Researcher: Which surface does the binder cover? The target is a bacterial ribonuclease HI family protein: MDKTTGAIVRSETDKGWWTLHTDGASQGNPGPAGAGAVLKDPAGVLFAKVSRSLGRATNNEAEYHALILGLEEAHKLAVDRLKIMLDSELVVRQVCGQYRVKNQRLRPLYTRVMDLLQDLEAYDILHIRREQNKEADALASAAASHGSEKGKMRFKKGD

The starting design is a 72-residue minibinder: SKEQEKKDLIEKMRKNIKRMKKIAEGYKEIVELIEAGKLEEAHYAAKEAEMAIDNLEDNMEDAFHLLDELLQ

The predicted pose of the binder on its target:
Amino acid sequence: MDKTTGAIVRSETDKGWWTLHTDGASQGNPGPAGAGAVLKDPAGVLFAKVSRSLGRATNNEAEYHALILGLEEAHKLAVDRLKIMLDSELVVRQVCGQYRVKNQRLRPLYTRVMDLLQDLEAYDILHIRREQNKEADALASAAASHGSEKGKMRFKKGD
Amino acid sequence: SKEQEKKDLIEKMRKNIKRMKKIAEGYKEIVELIEAGKLEEAHYAAKEAEMAIDNLEDNMEDAFHLLDELLQ
Repeated sequence: MDKTTGAIVRSETDKGWWTLHTDGASQGNPGPAGAGAVLKDPAGVLFAKVSRSLGRATNNEAEYHALILGLEEAHKLAVDRLKIMLDSELVVRQVCGQYRVKNQRLRPLYTRVMDLLQDLEAYDILHIRREQNKEADALASAAASHGSEKGKMRFKKGD
Repeated sequence: SKEQEKKDLIEKMRKNIKRMKKIAEGYKEIVELIEAGKLEEAHYAAKEAEMAIDNLEDNMEDAFHLLDELLQ
């Protein structure tokens, strides 16, 4: 038995990887803020767009709230394997354990993210460039601009 | 590459400069509110300035670590 060839001998279920893009936006920093997240199924098909107005927050707080929003949506959909992408290098490095989270406003958000990640069978978290995150950015920016509005959309036909 | 990493770090440093300037503007507003006797408004503005300072500290630490990586 060769452990390096585990891809040939798969588990009883072939579980594909979902993708999650998140972005937080803040006008004024702190200022009116919003969170956006886009979830795609393993075939790359858009499955859900979620957003939330955050009231007044810093940009780094908004990034964490967006990550939480997206992870909560993935949890509701029973996603097991998730590739997570966001354009905040700070948050990625904090979640990966490369940076210590010293900011008391960020610590409870960080803790919530780690709790949600523990529920996944596997995850990967990656820093991406802002140009690669336009869908999530648009959701976050709109939520920051429109105050108390909430937006949620799911695509049930796999489109 | 080292060249792309340096360019990205410069952009982070420039964003931090902009954040510092914004905080300084916030402090000028706090002073003006105190002079006007608007102490509750000054208190709120000071709390928002502290949020911005904490946020800047995180971003400055991020930039310092990346600079340290370039030295190694």

Modeller: It covers a patch of helices and loops rich in asparagine and arginine. The binder's second helix does most of the touching, running from the target's P30 and R56, past N60, to Y99 and R93. All structures and binding outcomes here are computed predictions, not assay results.

Researcher: If Y44->W + A52->I were the only difference from the start, would binding stay the same?

Modeller: No, predicted binding falls sharply. These second-helix residues originally just graze the target, Y44 at R56 and A52 at N29 and P30. The variant has no reliable pose. Added bulk may crowd the interface, but neither mutation can be singled out. The start remains the parent, the best design so far.

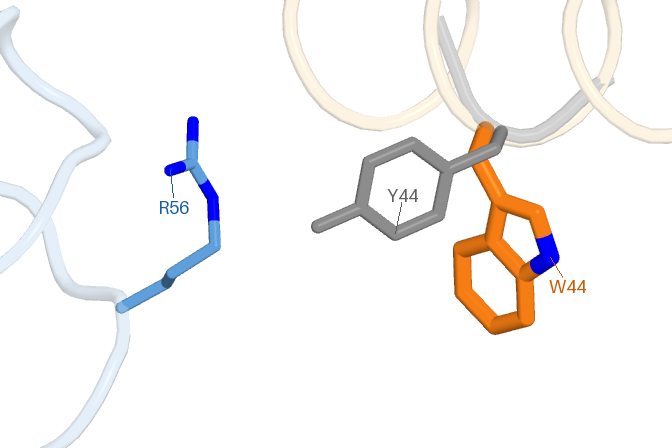
Y44->W laid onto the parent's pose near target R56, with the old side chain gray, the new one orange and the target blue. Only one of the repeated predictions is pictured each time, with dashes for its possible hydrogen bonds; the text counts only contacts that most of the models share.

Researcher: After A24->L + D62->H + L71->A, does binding go down?

Modeller: No, it is predicted to rise, and this becomes the parent. Like the aspartate, H62 rests against the target's L90 and Y99 and hydrogen-bonds to Y99. It gives up a backbone hydrogen bond but adds packing against E89, while binder N55, D58 and L66 lose some packing. The ring may fill this spot better. Positions 24 and 71 make no lasting target contact, though they could contribute through the fold.

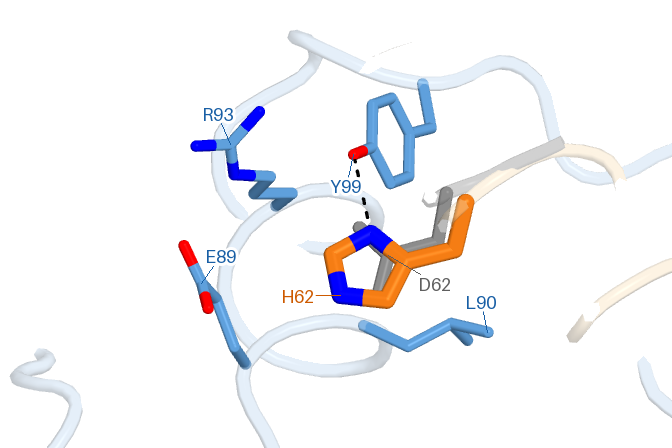
D62->H with target E89, L90, R93 and Y99.

Researcher: Could E69->W give a tighter hold?

Modeller: No, the modelled hold is looser. E69 forms a salt bridge with the target's R93, whereas tryptophan finds no stable partner. Binder K22 gains contact with target G28, apparently too little to replace the charge pair.

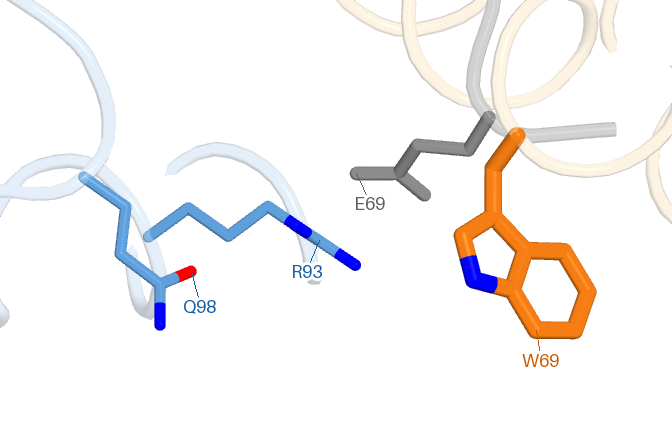
E69->W with target R93 and Q98.

Researcher: Is E50->K + A63->V harmful or helpful?

Modeller: Helpful in the prediction, and both carry forward. The contacts don't explain it: binder E50 and D54 both lose salt bridges to the target's R105, and neither K50 nor V63 steadily touches the target.

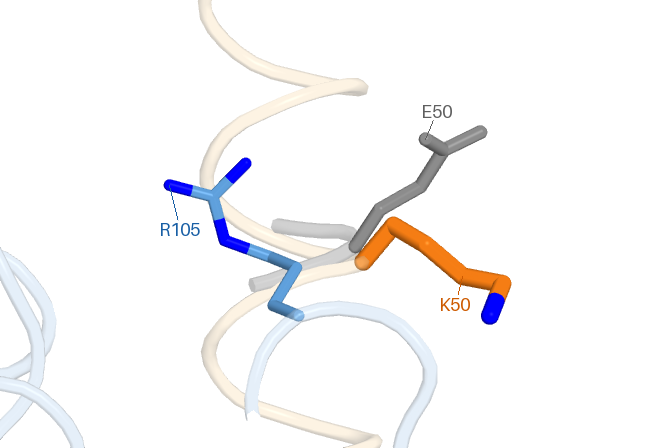
E50->K with target R105.

Researcher: With only D8->E + R19->K + N59->D changed, would binding remain the same?

Modeller: Yes, computed binding is about level, so the parent stays. On the first helix, position 8 loses its salt bridge to target R129, while K19 hydrogen-bonds to target N59, which arginine only brushed. The binder's own position 59 keeps its hydrogen bond to target N60. Gains and losses may cancel.

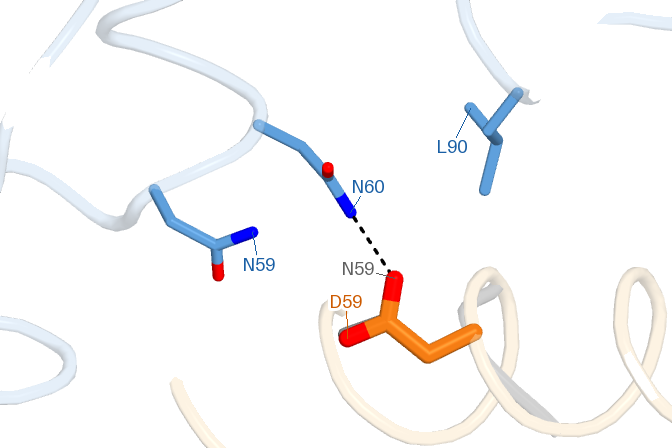
Binder N59->D with target N59, N60 and L90.

Researcher: Does binding drop after Y44->G + A52->K + D58->Y?

Modeller: Yes, steeply in the prediction, with no dependable pose. In the parent, D58 hydrogen-bonds to target N103, while Y44 and A52 touch the target lightly. Glycine could weaken the helix, and lysine or tyrosine could crowd the interface, but these effects can't be separated.

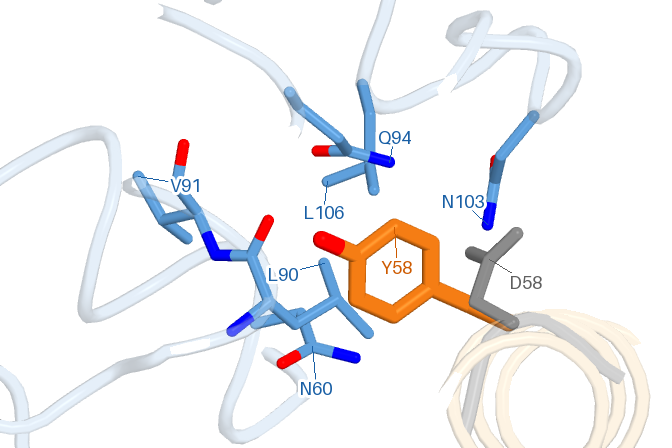
D58->Y laid onto the parent's pose, with target residues including N60, L90 and N103.

Researcher: Could M51->L + A52->I + H62->Q tighten the hold?

Modeller: No, the expected hold is far looser, and the pose is uncertain. Two packing sites change together: M51 lies against the target's P30, T58 and R105, and H62 against its E89, L90 and Y99. Binder A52 is again enlarged in a poor variant, which is suggestive but not proof.

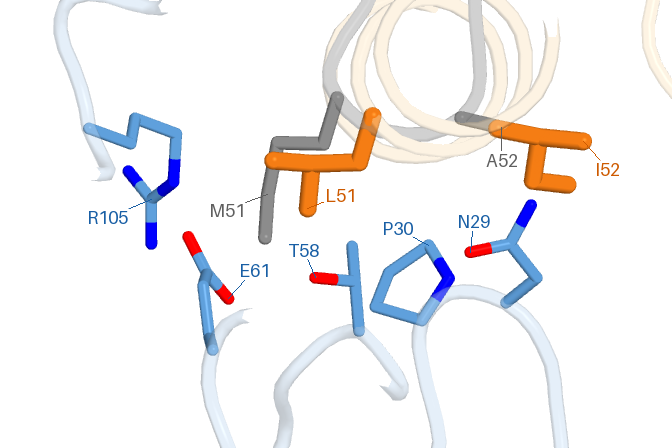
M51->L + A52->I laid onto the parent's pose, near target N29, P30, T58 and R105.

Researcher: Does D54->E help or harm the complex?

Modeller: It harms predicted binding. D54 skims the target's N103. The longer glutamate also skims R105, and binder E48 gains packing against target R56. These contacts offer no clear reason for the loss.

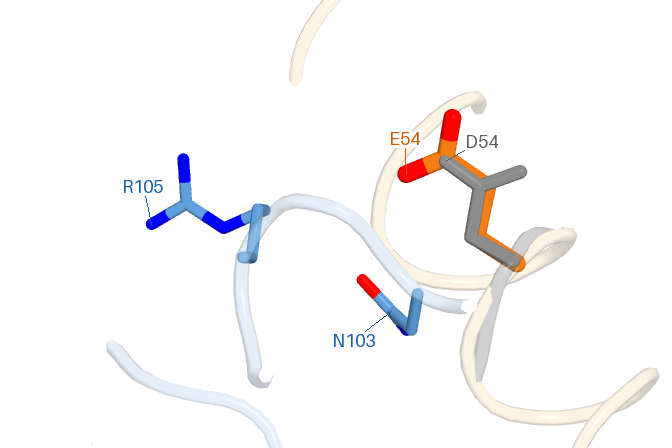
D54->E with target N103 and R105.

Researcher: If E48->D were the only change, would binding hold steady?

Modeller: No, it is predicted to fall a long way, and no trustworthy pose emerges. E48 lies against the target's P30 and forms a salt bridge with R56. Aspartate keeps the charge but is one carbon shorter, so reach probably matters.

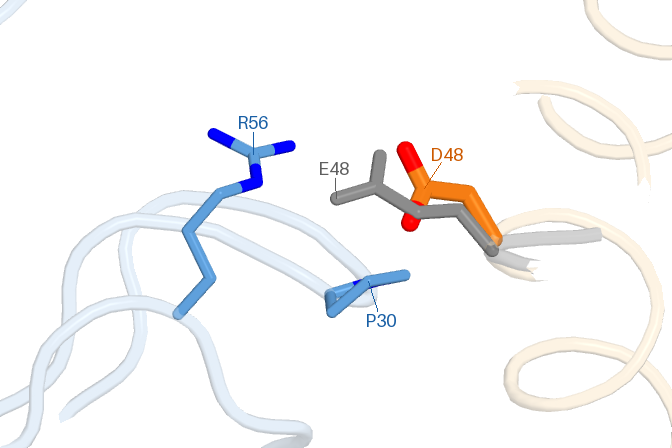
E48->D laid onto the parent's pose, with target P30 and R56.

Researcher: After R19->D, does binding decline?

Modeller: No, computed binding improves, and D19 joins the parent. Arginine only brushes the target's N29 and N59, whereas aspartate hydrogen-bonds to N29. Binder Q4 also settles against target R129. A short hydrogen-bond acceptor plausibly suits the asparagine better than a long, flexible cation.

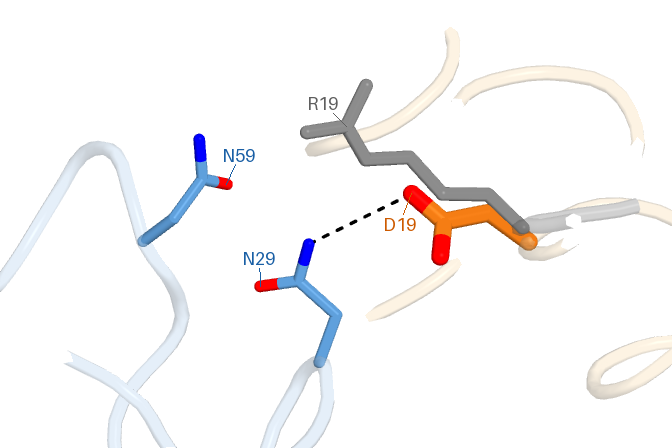
R19->D with target N29 and N59.

Researcher: Could N55->E + L66->Y strengthen the grip?

Modeller: No, the modelled grip is much weaker. N55 hydrogen-bonds to the target's T58, N59 and N60. Glutamate still bonds to all three and adds packing against N29, while position 66 stays marginal near target E89. The contacts alone don't explain the drop. Burying a charge at 55 may be costly, but the tyrosine could also matter.

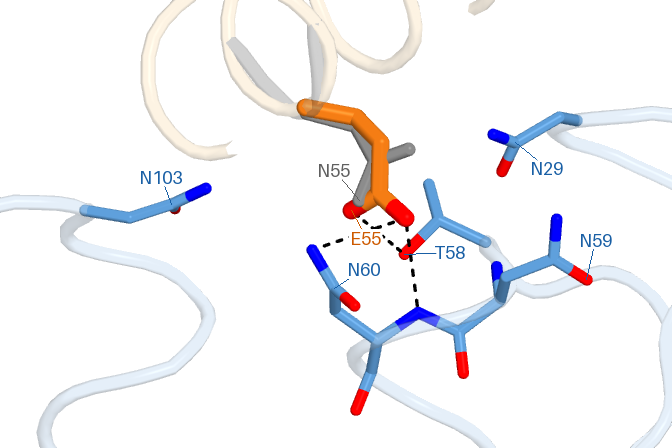
N55->E with target N29, T58, N59, N60 and N103.

Researcher: Is Y44->T harmful or helpful?

Modeller: Neither; it is predicted to be roughly neutral and isn't kept. Only a glancing contact with target R56 disappears, so the ring seems dispensable. That casts suspicion on the mutations accompanying W44 and G44 earlier, without clearing either residue.

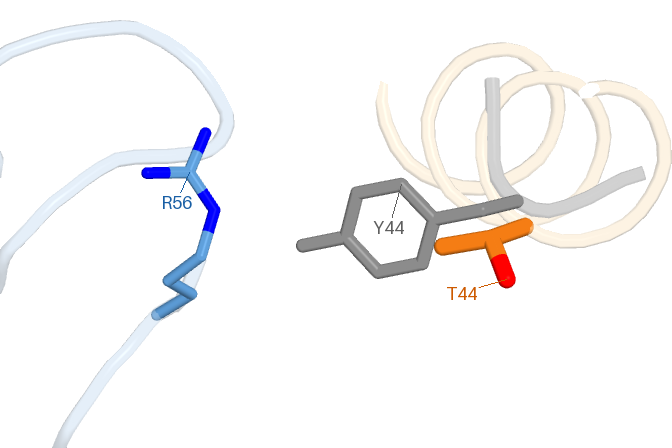
Y44->T with target R56.

Researcher: Would H65->F alone leave binding unchanged?

Modeller: No, expected binding decreases. Both rings lie against the target's Y99, and the variant even gains a salt bridge from binder K12 to target E89. Histidine's smaller, polar ring may fit better, though the contacts don't show why.

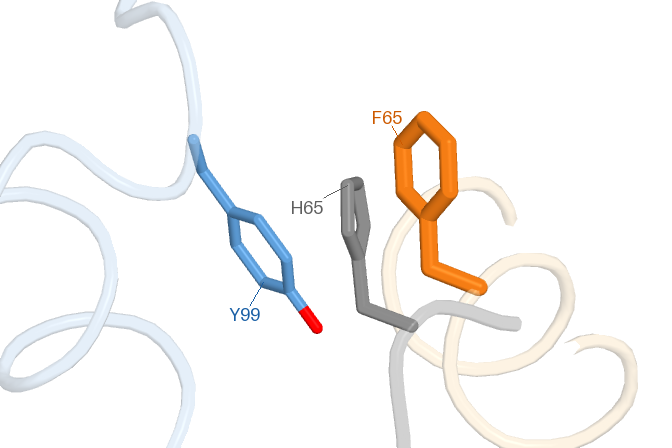
H65->F with target Y99.

Researcher: Does binding go down after D58->S?

Modeller: Yes, the predicted loss is large. Aspartate's hydrogen bond to target N103 gives way to faint contacts with N60, L90, N103 and L106, and binder Q4 loses its packing against target R129. Serine is probably too short to anchor this spot, and it lacks the charge.

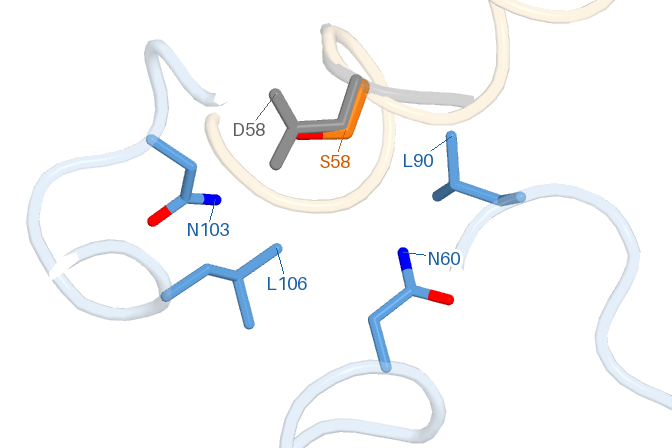
D58->S with the parent laid onto the variant's pose, near target N60, L90, N103 and L106.

Researcher: Could Q4->E + E69->N give a firmer hold?

Modeller: No, the computed hold loosens. E4 turns packing against target R129 into a salt bridge, but binder D8 loses its own bridge there and sits near the like-charged target E89. N69 also loses the bridge to target R93. That echoes the tryptophan variant, though either mutation could contribute.

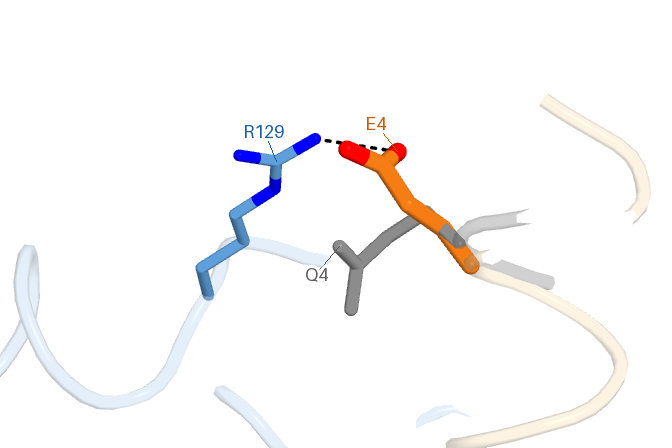
Q4->E with target R129.

Researcher: Is K12->Q + N55->M + D58->P good or bad for the complex?

Modeller: Very bad by prediction, leaving no credible pose. K12 has no stable target contact in this parent, but N55 and D58 supply hydrogen bonds to the target's T58, N59, N60 and N103. Methionine and proline side chains are unlikely to replace those, and proline may also disrupt the helix.

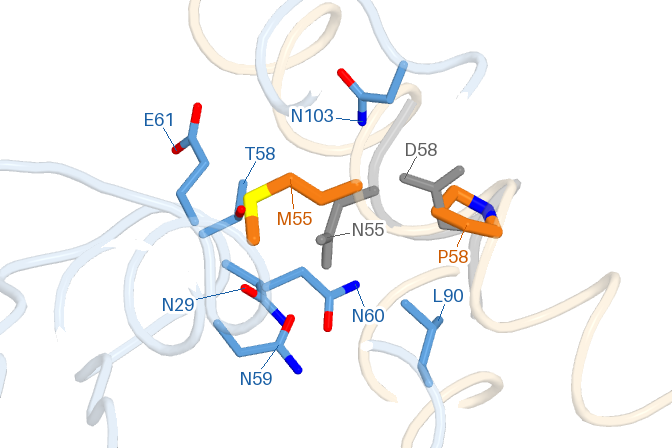
N55->M + D58->P laid onto the parent's pose, near target T58, N59, N60 and N103.

Researcher: If H65->E were the sole difference, would binding stay the same?

Modeller: No, modelled binding drops greatly. Glutamate still lies against target Y99; binder K12 gains a bridge to target E89, while Q4 loses its packing against target R129. Since phenylalanine costs less, a ring probably suits Y99 better than a carboxylate.

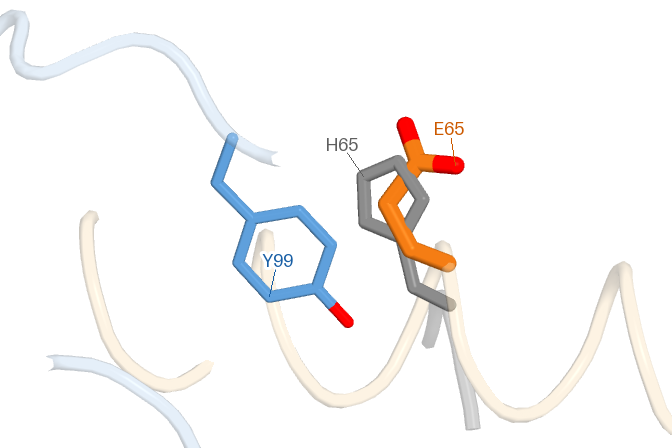
H65->E with target Y99.

Researcher: Which design is best overall?

Modeller: The one carrying R19->D + A24->L + E50->K + D62->H + A63->V + L71->A. It is predicted to bind far better than the start, with a confidently modelled interface: SKEQEKKDLIEKMRKNIKDMKKILEGYKEIVELIEAGKLEEAHYAAKEAKMAIDNLEDNMEHVFHLLDELAQ

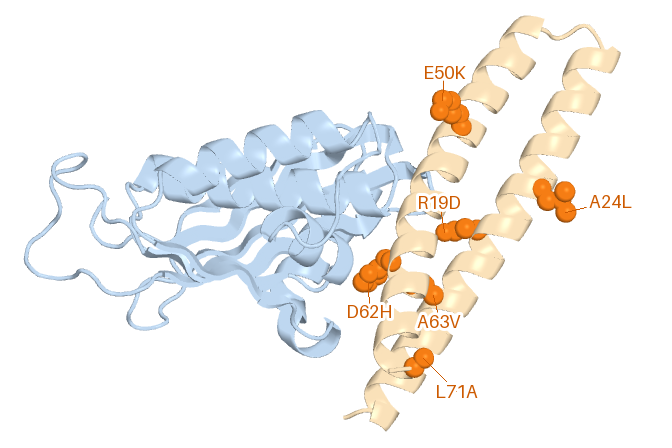
The final complex, with the target pale blue, the binder pale orange and side chains that differ from the start as orange spheres.

Researcher: What does this target want from a binder?

Modeller: The predictions favor a helix with glutamates at both ends of its contact face, E48 and E69, reaching the target's R56 and R93. Between them, hydrophobic M51 covers target P30 and T58, while the binder's short polar N55, D58 and N59 hydrogen-bond to the asparagine-rich centre. Histidines at 62 and 65 meet target Y99, although H62 is never isolated. On the first helix, D19 suits target N29, and D8 pairs with target R129.

The predictions disfavor shortening E48 or D58, lengthening D54, removing the charge at 69 and replacing H65, especially with an acid. Enlarging A52 or replacing N55 also looks risky, though that evidence comes only from combined mutations.